The surface that the nanobody covered on its target, a DUF7336 domain-containing protein from Gilliamella, combined several strands, an acidic loop and part of a helix. Every structure and outcome described here was computed, and none was measured.

The target's sequence: MQKIYYLYHVRYEDTDDEDVKVIGIYSSRKQAKLAIERMKKKPGFIDFPDDFQIIQDVINREGWLEGFVTC

The starting nanobody: QVQLVESGGGSAQPGGSLRLSCAVSGSFIPHLKMGWFRQAPGKQRELVARIGALSNTTNYADSVKGRFTISRDNGWNTVYLQSNSLKPEDSAVYYCNVQINYFDSPGKYDYWGQGTQVTVSS

The two are predicted to dock like this:
Amino acid sequence: MQKIYYLYHVRYEDTDDEDVKVIGIYSSRKQAKLAIERMKKKPGFIDFPDDFQIIQDVINREGWLEGFVTC
Amino acid sequence: QVQLVESGGGSAQPGGSLRLSCAVSGSFIPHLKMGWFRQAPGKQRELVARIGALSNTTNYADSVKGRFTISRDNGWNTVYLQSNSLKPEDSAVYYCNVQINYFDSPGKYDYWGQGTQVTVSS
């Protein structure tokens, strides 16, 4: 199965004010980590460099249009 | 193109229950902030319930707490509103909402369904 990696920047997780920014979708964890290094230097992220999350997914799982996450 | 389809609306007696569903299609992002809003005639659209994009943390309007439950399927593409102990003041058009916030966009993208009518007899 082909794996893909969603990269988000997340503030206030598990609260009513959860703020999730979509950074990108990457073909490997390495590419997602390289993206974090680029993003953490930008305005809006420089003060919160530890708030990035990489979520792995598997494309073309049966049962829904965008696949499942197996964590 | 993101599309939202609501279902499950209809008529109920006071104290009754309805289960609303919203199916989301056309998104490349499965981790979506989803919610239910409602609008009665002559009133502003108001938040009813919201579920977080990455967690199942929920938020409810005070008027529905303890009576309504928002949930999401494990596939992250369908959100539900279980509406119990219905009152006439719950009568409204209920809208599903999805919000996507891209880091390089000047604003958040909001997507709305066409709405489903809930009518609770007085």
């Amino acid at each position: 199965m082909q794996k893909i990696y969603y990269l988000y920047h997340v503030r206030y997780e598990d609260t009513d004010d959860e703020d999730v920014k979509v950074i990108g979708i990457y073909s490997s964890r390495k590419q997602a980590k390289l993206a974090i290094e680029r993003m953490k230097k930008k305005p809006g992220f420089i003060d919160f460099p530890d708030d990035f999350q990489i979520i792995q997914d598997v494309i073309n799982r049966e049962g829904w249009l965008e696949g499942f996450v197996t964590c | 193109q993101v599309q939202l389809v609501e279902s499950g609306g209809g008529s109920a007696q006071p104290g009754g229950s309805l289960r609303l569903s919203c199916a989301v299609s056309g998104s490349f992002i499965p981790h979506l902030k989803m919610g239910w809003f409602r609008q009665a005639p002559g009133k502003q659209r108001e938040l009813v319930a919201r579920i977080g994009a990455l967690s199942n943390t929920t938020n409810y309007a005070d008027s529905v707490k303890g009576r309504f439950t928002i949930s999401r399927d494990n596939g992250w593409n369908t959100v539900y509103l279980q509406s119990n102990s219905l009152k006439p003041e719950d009568s409204a058009v209920y809208y599903c909402n999805v919000q996507i916030n891209y880091f390089d966009s000047p604003g958040k993208y909001d997507y709305w369904g066409q709405g489903t009518q809930v009518t609770v007899s007085s």

Residues are numbered sequentially along each chain, not by an antibody scheme. At the start, the binder's CDR1 lay against the target's Y6, Y8 and I25, while CDR2 met V20 and the acidic loop from D14 to E18. CDR3 paired its backbone with the target's V22 and rested F103 on I23, M39 and F45. This design was the first running best.

Swapping in F28R, P30G and A53V left a weaker predicted binder. In CDR1, R28 gained a backbone hydrogen bond to the target's Y6, but G30 only grazed that ring, where proline had rested against it. In CDR2, V53 still touched the target's V20 but lacked alanine's backbone bond to E18. Either loss may have mattered.

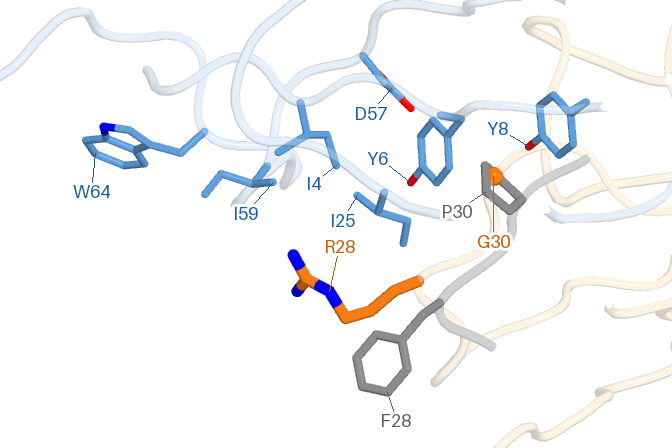
F28R and P30G near the target's Y6, Y8 and I25, with old side chains gray, new ones orange and target residues blue. Throughout, dashed lines are the polar contacts of just the one model drawn; the text counts only contacts that most of the models share.

I'd call P30F with F103Y a winner for predicted binding, and the pair entered the running best. F30 reached beyond the target's Y6 to V22 and I25, which the binder's I29 released as the pose shifted. Y103 kept the backbone pairing and the hydrophobic patch of I23, M39 and F45, and also met the target's K21. Both swaps broadened a contact, so neither could take sole credit.

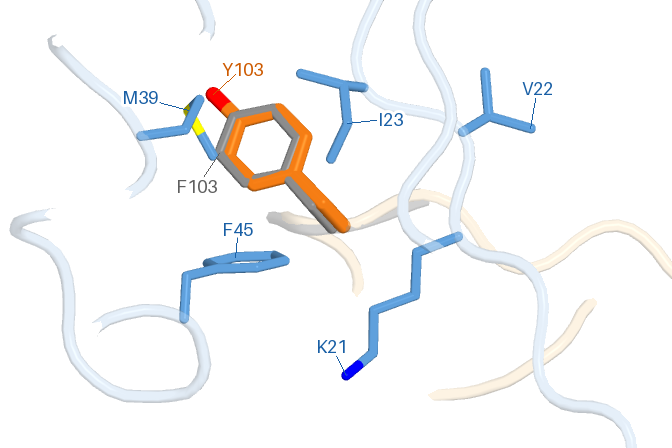
F103Y beside the target's K21, I23, M39 and F45.

Together, L54A, T57I and Y103V made the binder far less sticky in the model, with no reliable bound arrangement. The binder's L54 had lain on the target's Y8 and I55, T57 had hydrogen-bonded to D14, and Y103 had covered the hydrophobic patch. Shrinking the side chains at 54 and 103 plausibly removed too much nonpolar surface.

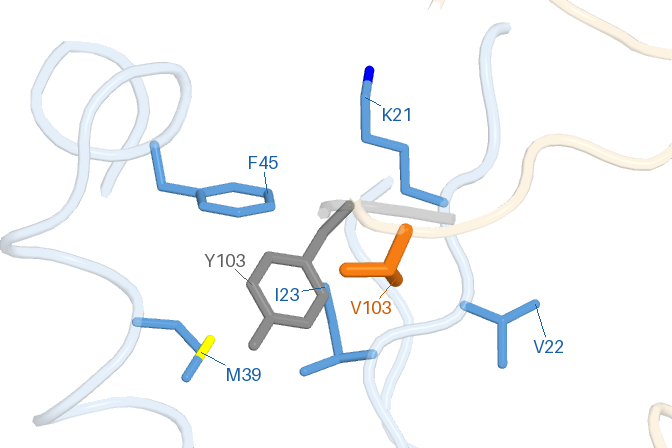
Y103V with the target's I23, M39 and F45.

F30P, G52T and N101H improved predicted binding and were carried forward. Proline returned to position 30, and in a shifted pose the binder's I29 recovered the target's V22 and I25. T52 nestled against D16 and E18 of the acidic loop, which glycine had hardly reached. H101 preserved asparagine's hydrogen bonds to the target's D19 and V22 while also leaning on K21. The gain may have come from filling these gaps.

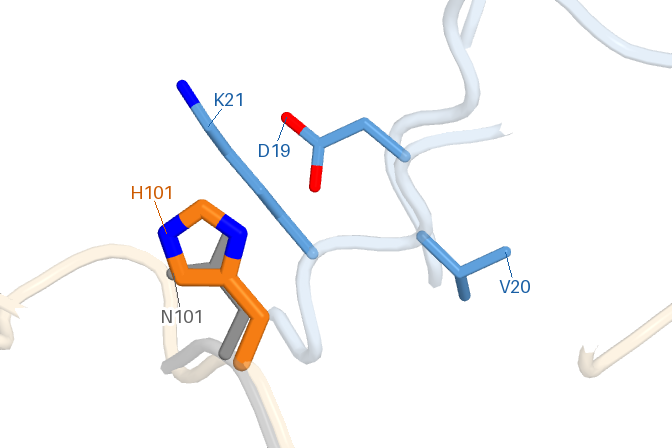
N101H beside the target's D19, V20 and K21.

Computationally, the design carrying T52N and H101L bound much less favorably than the running best, and it could not be placed with confidence. Leucine had no way to replace the side-chain hydrogen bond from H101 to the target's D19. Asparagine at 52 gave up the branched shape that had fitted against the target's D16 and E18, another possible cause.

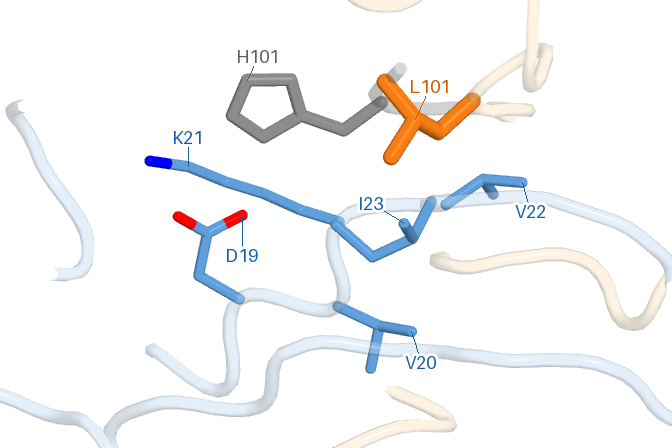
H101L laid onto the earlier pose, near the target's D19, K21 and V22.

With T58N and Y103M swapped in, the binder ended up far weaker in the prediction. Position 58 went from brushing the target's D16 to having no stable contact. M103 kept the backbone pairing and still reached the target's I23, M39 and F45, but the pose moved and CDR1 lost contacts with Y6 and I25. A flexible chain may have braced the interface less well than a ring.

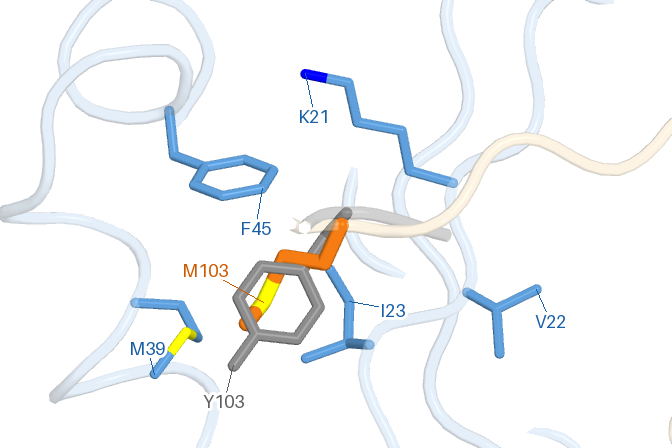
Y103M against the target's V22, I23, M39 and F45.

I'd count F28Q, T52E and T58N as a heavy loss for predicted binding. No dependable complex emerged. The binder's F28 and T58 had been only marginal contacts, whereas T52 had sat against the target's D16 and E18. A glutamate there would face like charges, making repulsion a reasonable suspicion, though T58N had now appeared in two poor designs.

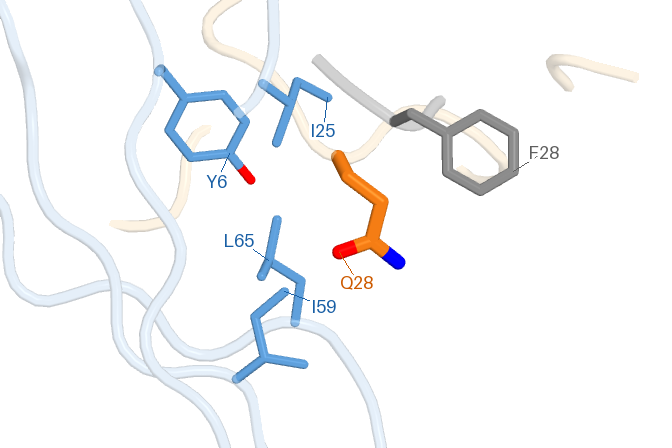
F28Q laid onto the earlier pose, near the target's Y6 and I25.

Y102R and Y103V rendered the modelled binder much less sticky, leaving its position uncertain. Both CDR3 tyrosines had lain against the target's V22, and Y103 had extended to I23, M39 and F45. A charged arginine and a short valine seemed poor substitutes on such nonpolar ground.

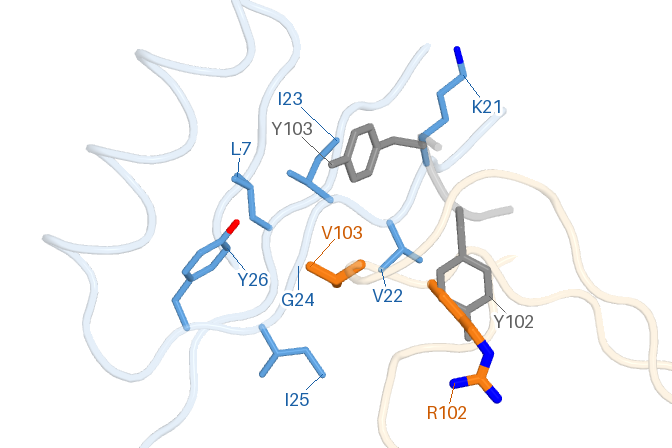
Y102R and Y103V laid onto the earlier pose, by the target's K21, V22 and I23.

P30R, S55L and T57N weakened predicted binding. R30 stayed on the target's Y6 and formed a salt bridge with the target's D57, while the binder's N57 hydrogen-bonded to D14. L55, however, merely rested on the target's E13 and D14, where serine had made hydrogen bonds to D14 and E18. Losing that small polar anchor may have outweighed the additions.

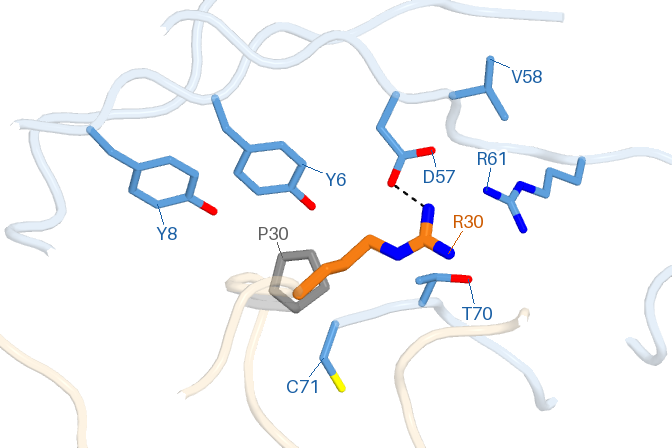
P30R among the target's Y6, D57 and R61.

In the calculation, the design with S55N, T57L and Y103K compared very unfavorably with the running best and found no convincing pose. S55 and T57 had fitted closely along the target's acidic loop, where larger replacements may have lacked room. Lysine at 103 also put a charge in place of the ring that had covered the hydrophobic patch.

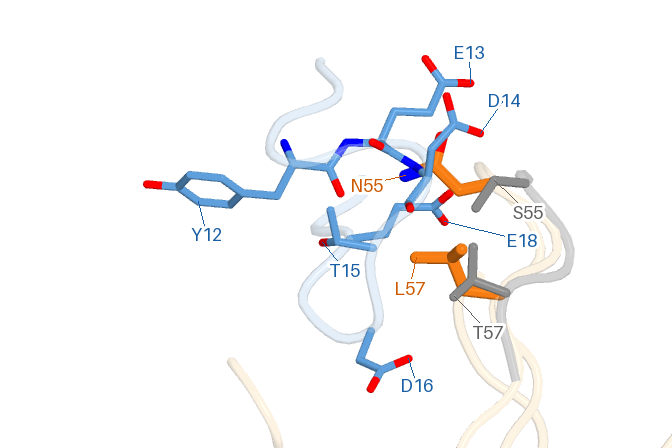
S55N and T57L laid onto the earlier pose, along the target's D14, T15, D16 and E18.

Swapping in F28Y, S55F and Y103G gave a far weaker predicted binder, in a shifted pose. Y28 gained a backbone bond to the target's Y6, but F55 traded serine's hydrogen bonds for contact with E13. G103 retained the backbone pairing with the target's V22 and left I23, M39 and F45 uncovered. That pairing was apparently unable to compensate for the missing side-chain contacts.

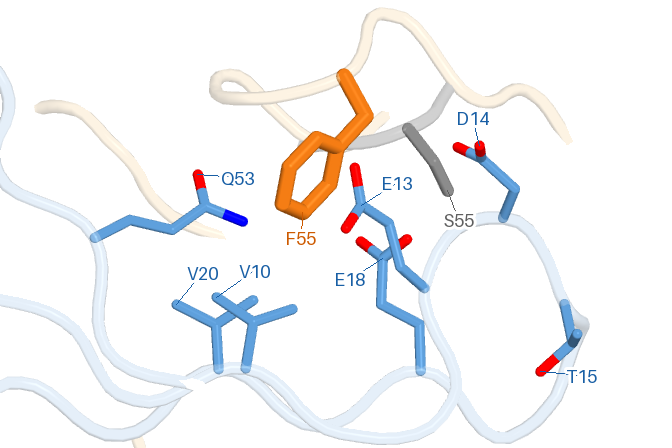
S55F near the target's E13, D14 and E18.

I'd call F28L with P30R neutral for predicted binding, and the running best stayed as it was. L28 touched the target's I25 and made a backbone bond to Y6. R30 again bridged to the target's D57, but it lay close to the like charge of R61, and contacts slipped in all three CDRs. Gains and losses seemed to cancel, which also suggested that P30R had not by itself caused the earlier decline.

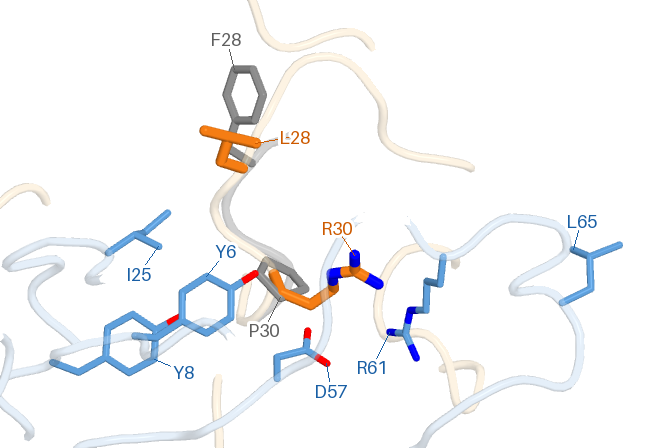
F28L and P30R near the target's Y6, I25, D57 and R61.

A53Y, S55N and T57L made the binder far less sticky by prediction, and no trustworthy arrangement was found. The binder's A53 had been tucked against the target's V20, its backbone bonded to E18, while S55 and T57 had followed the acidic loop. Enlarging all three probably crowded this stretch of CDR2.

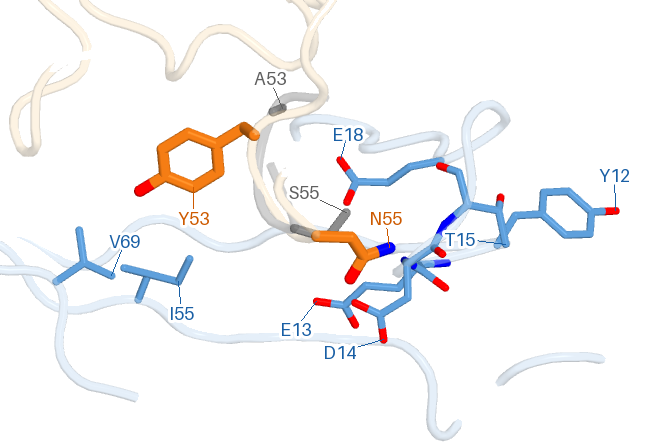
A53Y and S55N laid onto the earlier pose, near the target's E13, D14 and E18.

H31R, A53P and S55T sharply weakened predicted binding, leaving the complex ill-defined. H31 had sat among the target's Y6, Y8 and I55 and hydrogen-bonded to Y8, a fit that arginine might not reproduce. Proline at 53 removed a backbone NH and restricted the loop beside the target's E18. T55 kept a hydroxyl, but its own effect could not be separated.

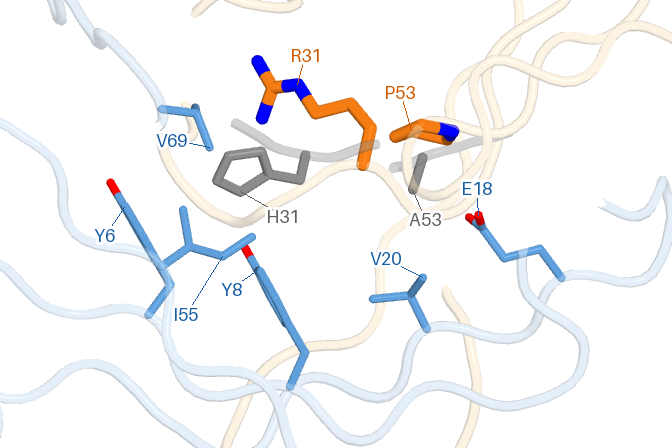
H31R and A53P laid onto the earlier pose, by the target's Y6, Y8, E18 and V20.

Computationally, the design carrying L54V and N59R fell far short of the running best. V54 kept leucine's nonpolar partners and added the target's V10, but lost the backbone bond to E18. R59 formed a salt bridge with the target's D16, yet the pose moved and the binder's S55 let go of D14. A loosened hold on the loop may have contributed, though the contacts hardly explained so large a drop.

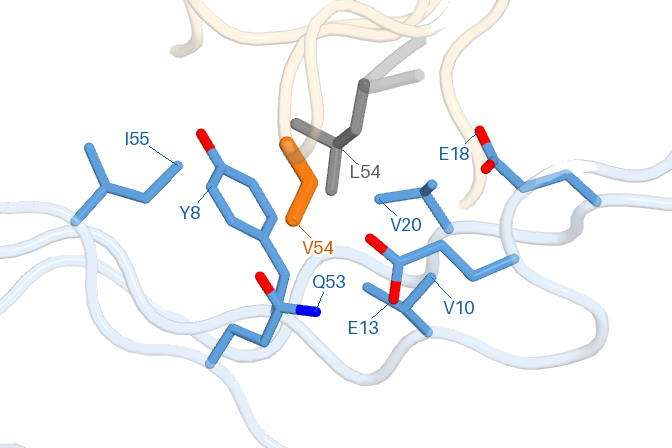
L54V among the target's Y8, V10, V20 and I55.

With L54D, S55R and Y103D swapped in, predicted binding ended up much weaker, and the model could not settle on a pose. The aspartates replaced side chains that had covered nonpolar target residues, including V20 and I23, where burying a charge would be costly. Arginine suited the acidic loop in charge but was probably too large for the serine's place.

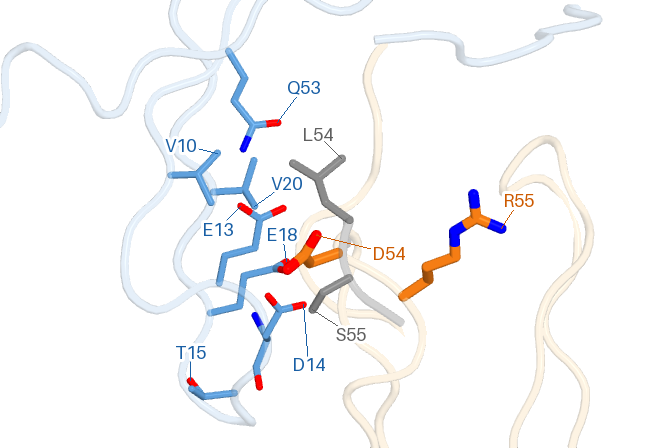
L54D and S55R laid onto the earlier pose, near the target's D14, E18 and V20.

I'd rate K33R, T57I and K108P a winner for predicted binding, and they joined the running best. R33 kept lysine's bond to the backbone of the target's E18 and added a backbone-directed hydrogen bond and a salt bridge to D16. The binder's R50 gained a salt bridge to D16 too, and N59 a hydrogen bond. I57 lay along the target's D14, T15 and D16 as threonine had, while P108 made no lasting contact where lysine had skimmed D19. The network around D16 was the likeliest source of the gain, although no swap was tested alone.

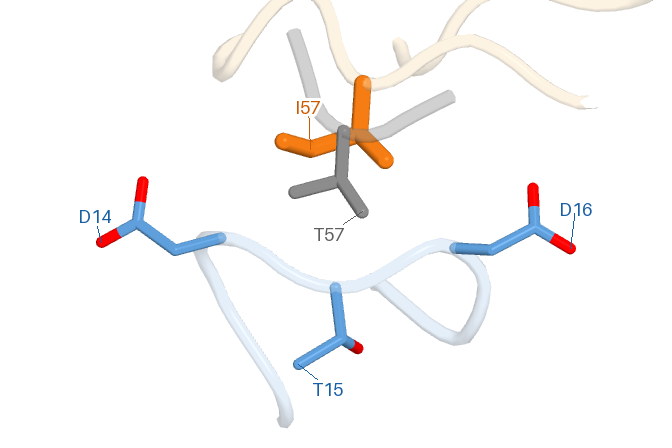
T57I along the target's D14, T15 and D16.

That design was the best overall, with a confidently modelled interface and much stronger predicted binding than the start. It retained K33R, G52T, T57I, N101H, F103Y and K108P.

Its sequence: QVQLVESGGGSAQPGGSLRLSCAVSGSFIPHLRMGWFRQAPGKQRELVARITALSNITNYADSVKGRFTISRDNGWNTVYLQSNSLKPEDSAVYYCNVQIHYYDSPGPYDYWGQGTQVTVSS

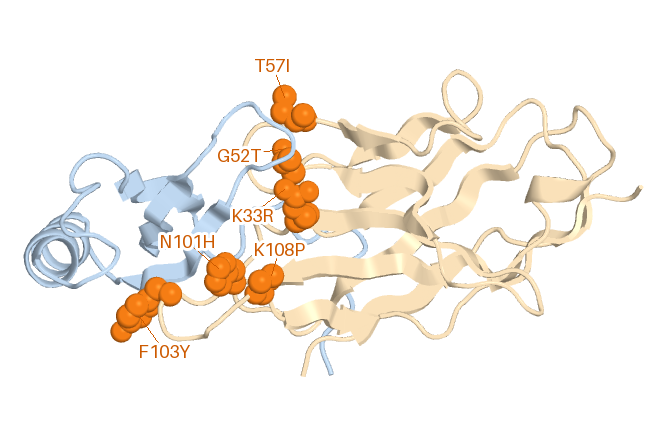
The final complex, with the target pale blue, the binder pale orange and side chains that differ from the start as orange spheres.

The predictions favored a binder that held three parts of this target, though each preference was inferred from swaps made in groups. Along the target's strand at V22, they favored CDR3 backbone pairing, a hydrogen-bonding side chain such as histidine at binder position 101 for D19, and aromatic rings at 102 and 103, the latter covering I23, M39 and F45. On the face around the target's Y6, Y8, V20 and I55, they favored the binder's I29, H31 and L54, with more latitude at 28 and 30. At the acidic loop, they favored arginines at binder positions 33 and 50 and asparagine at 59 around the target's D16, with compact T52, A53 and S55 beside E18 and D14.

The changes to avoid, by the same predictions, were removing the ring at 103, shortening L54, enlarging 53 or 55, and placing a charge on the hydrophobic patches or an acid against the acidic loop. New salt bridges accompanied a predicted gain only when the existing fit was preserved.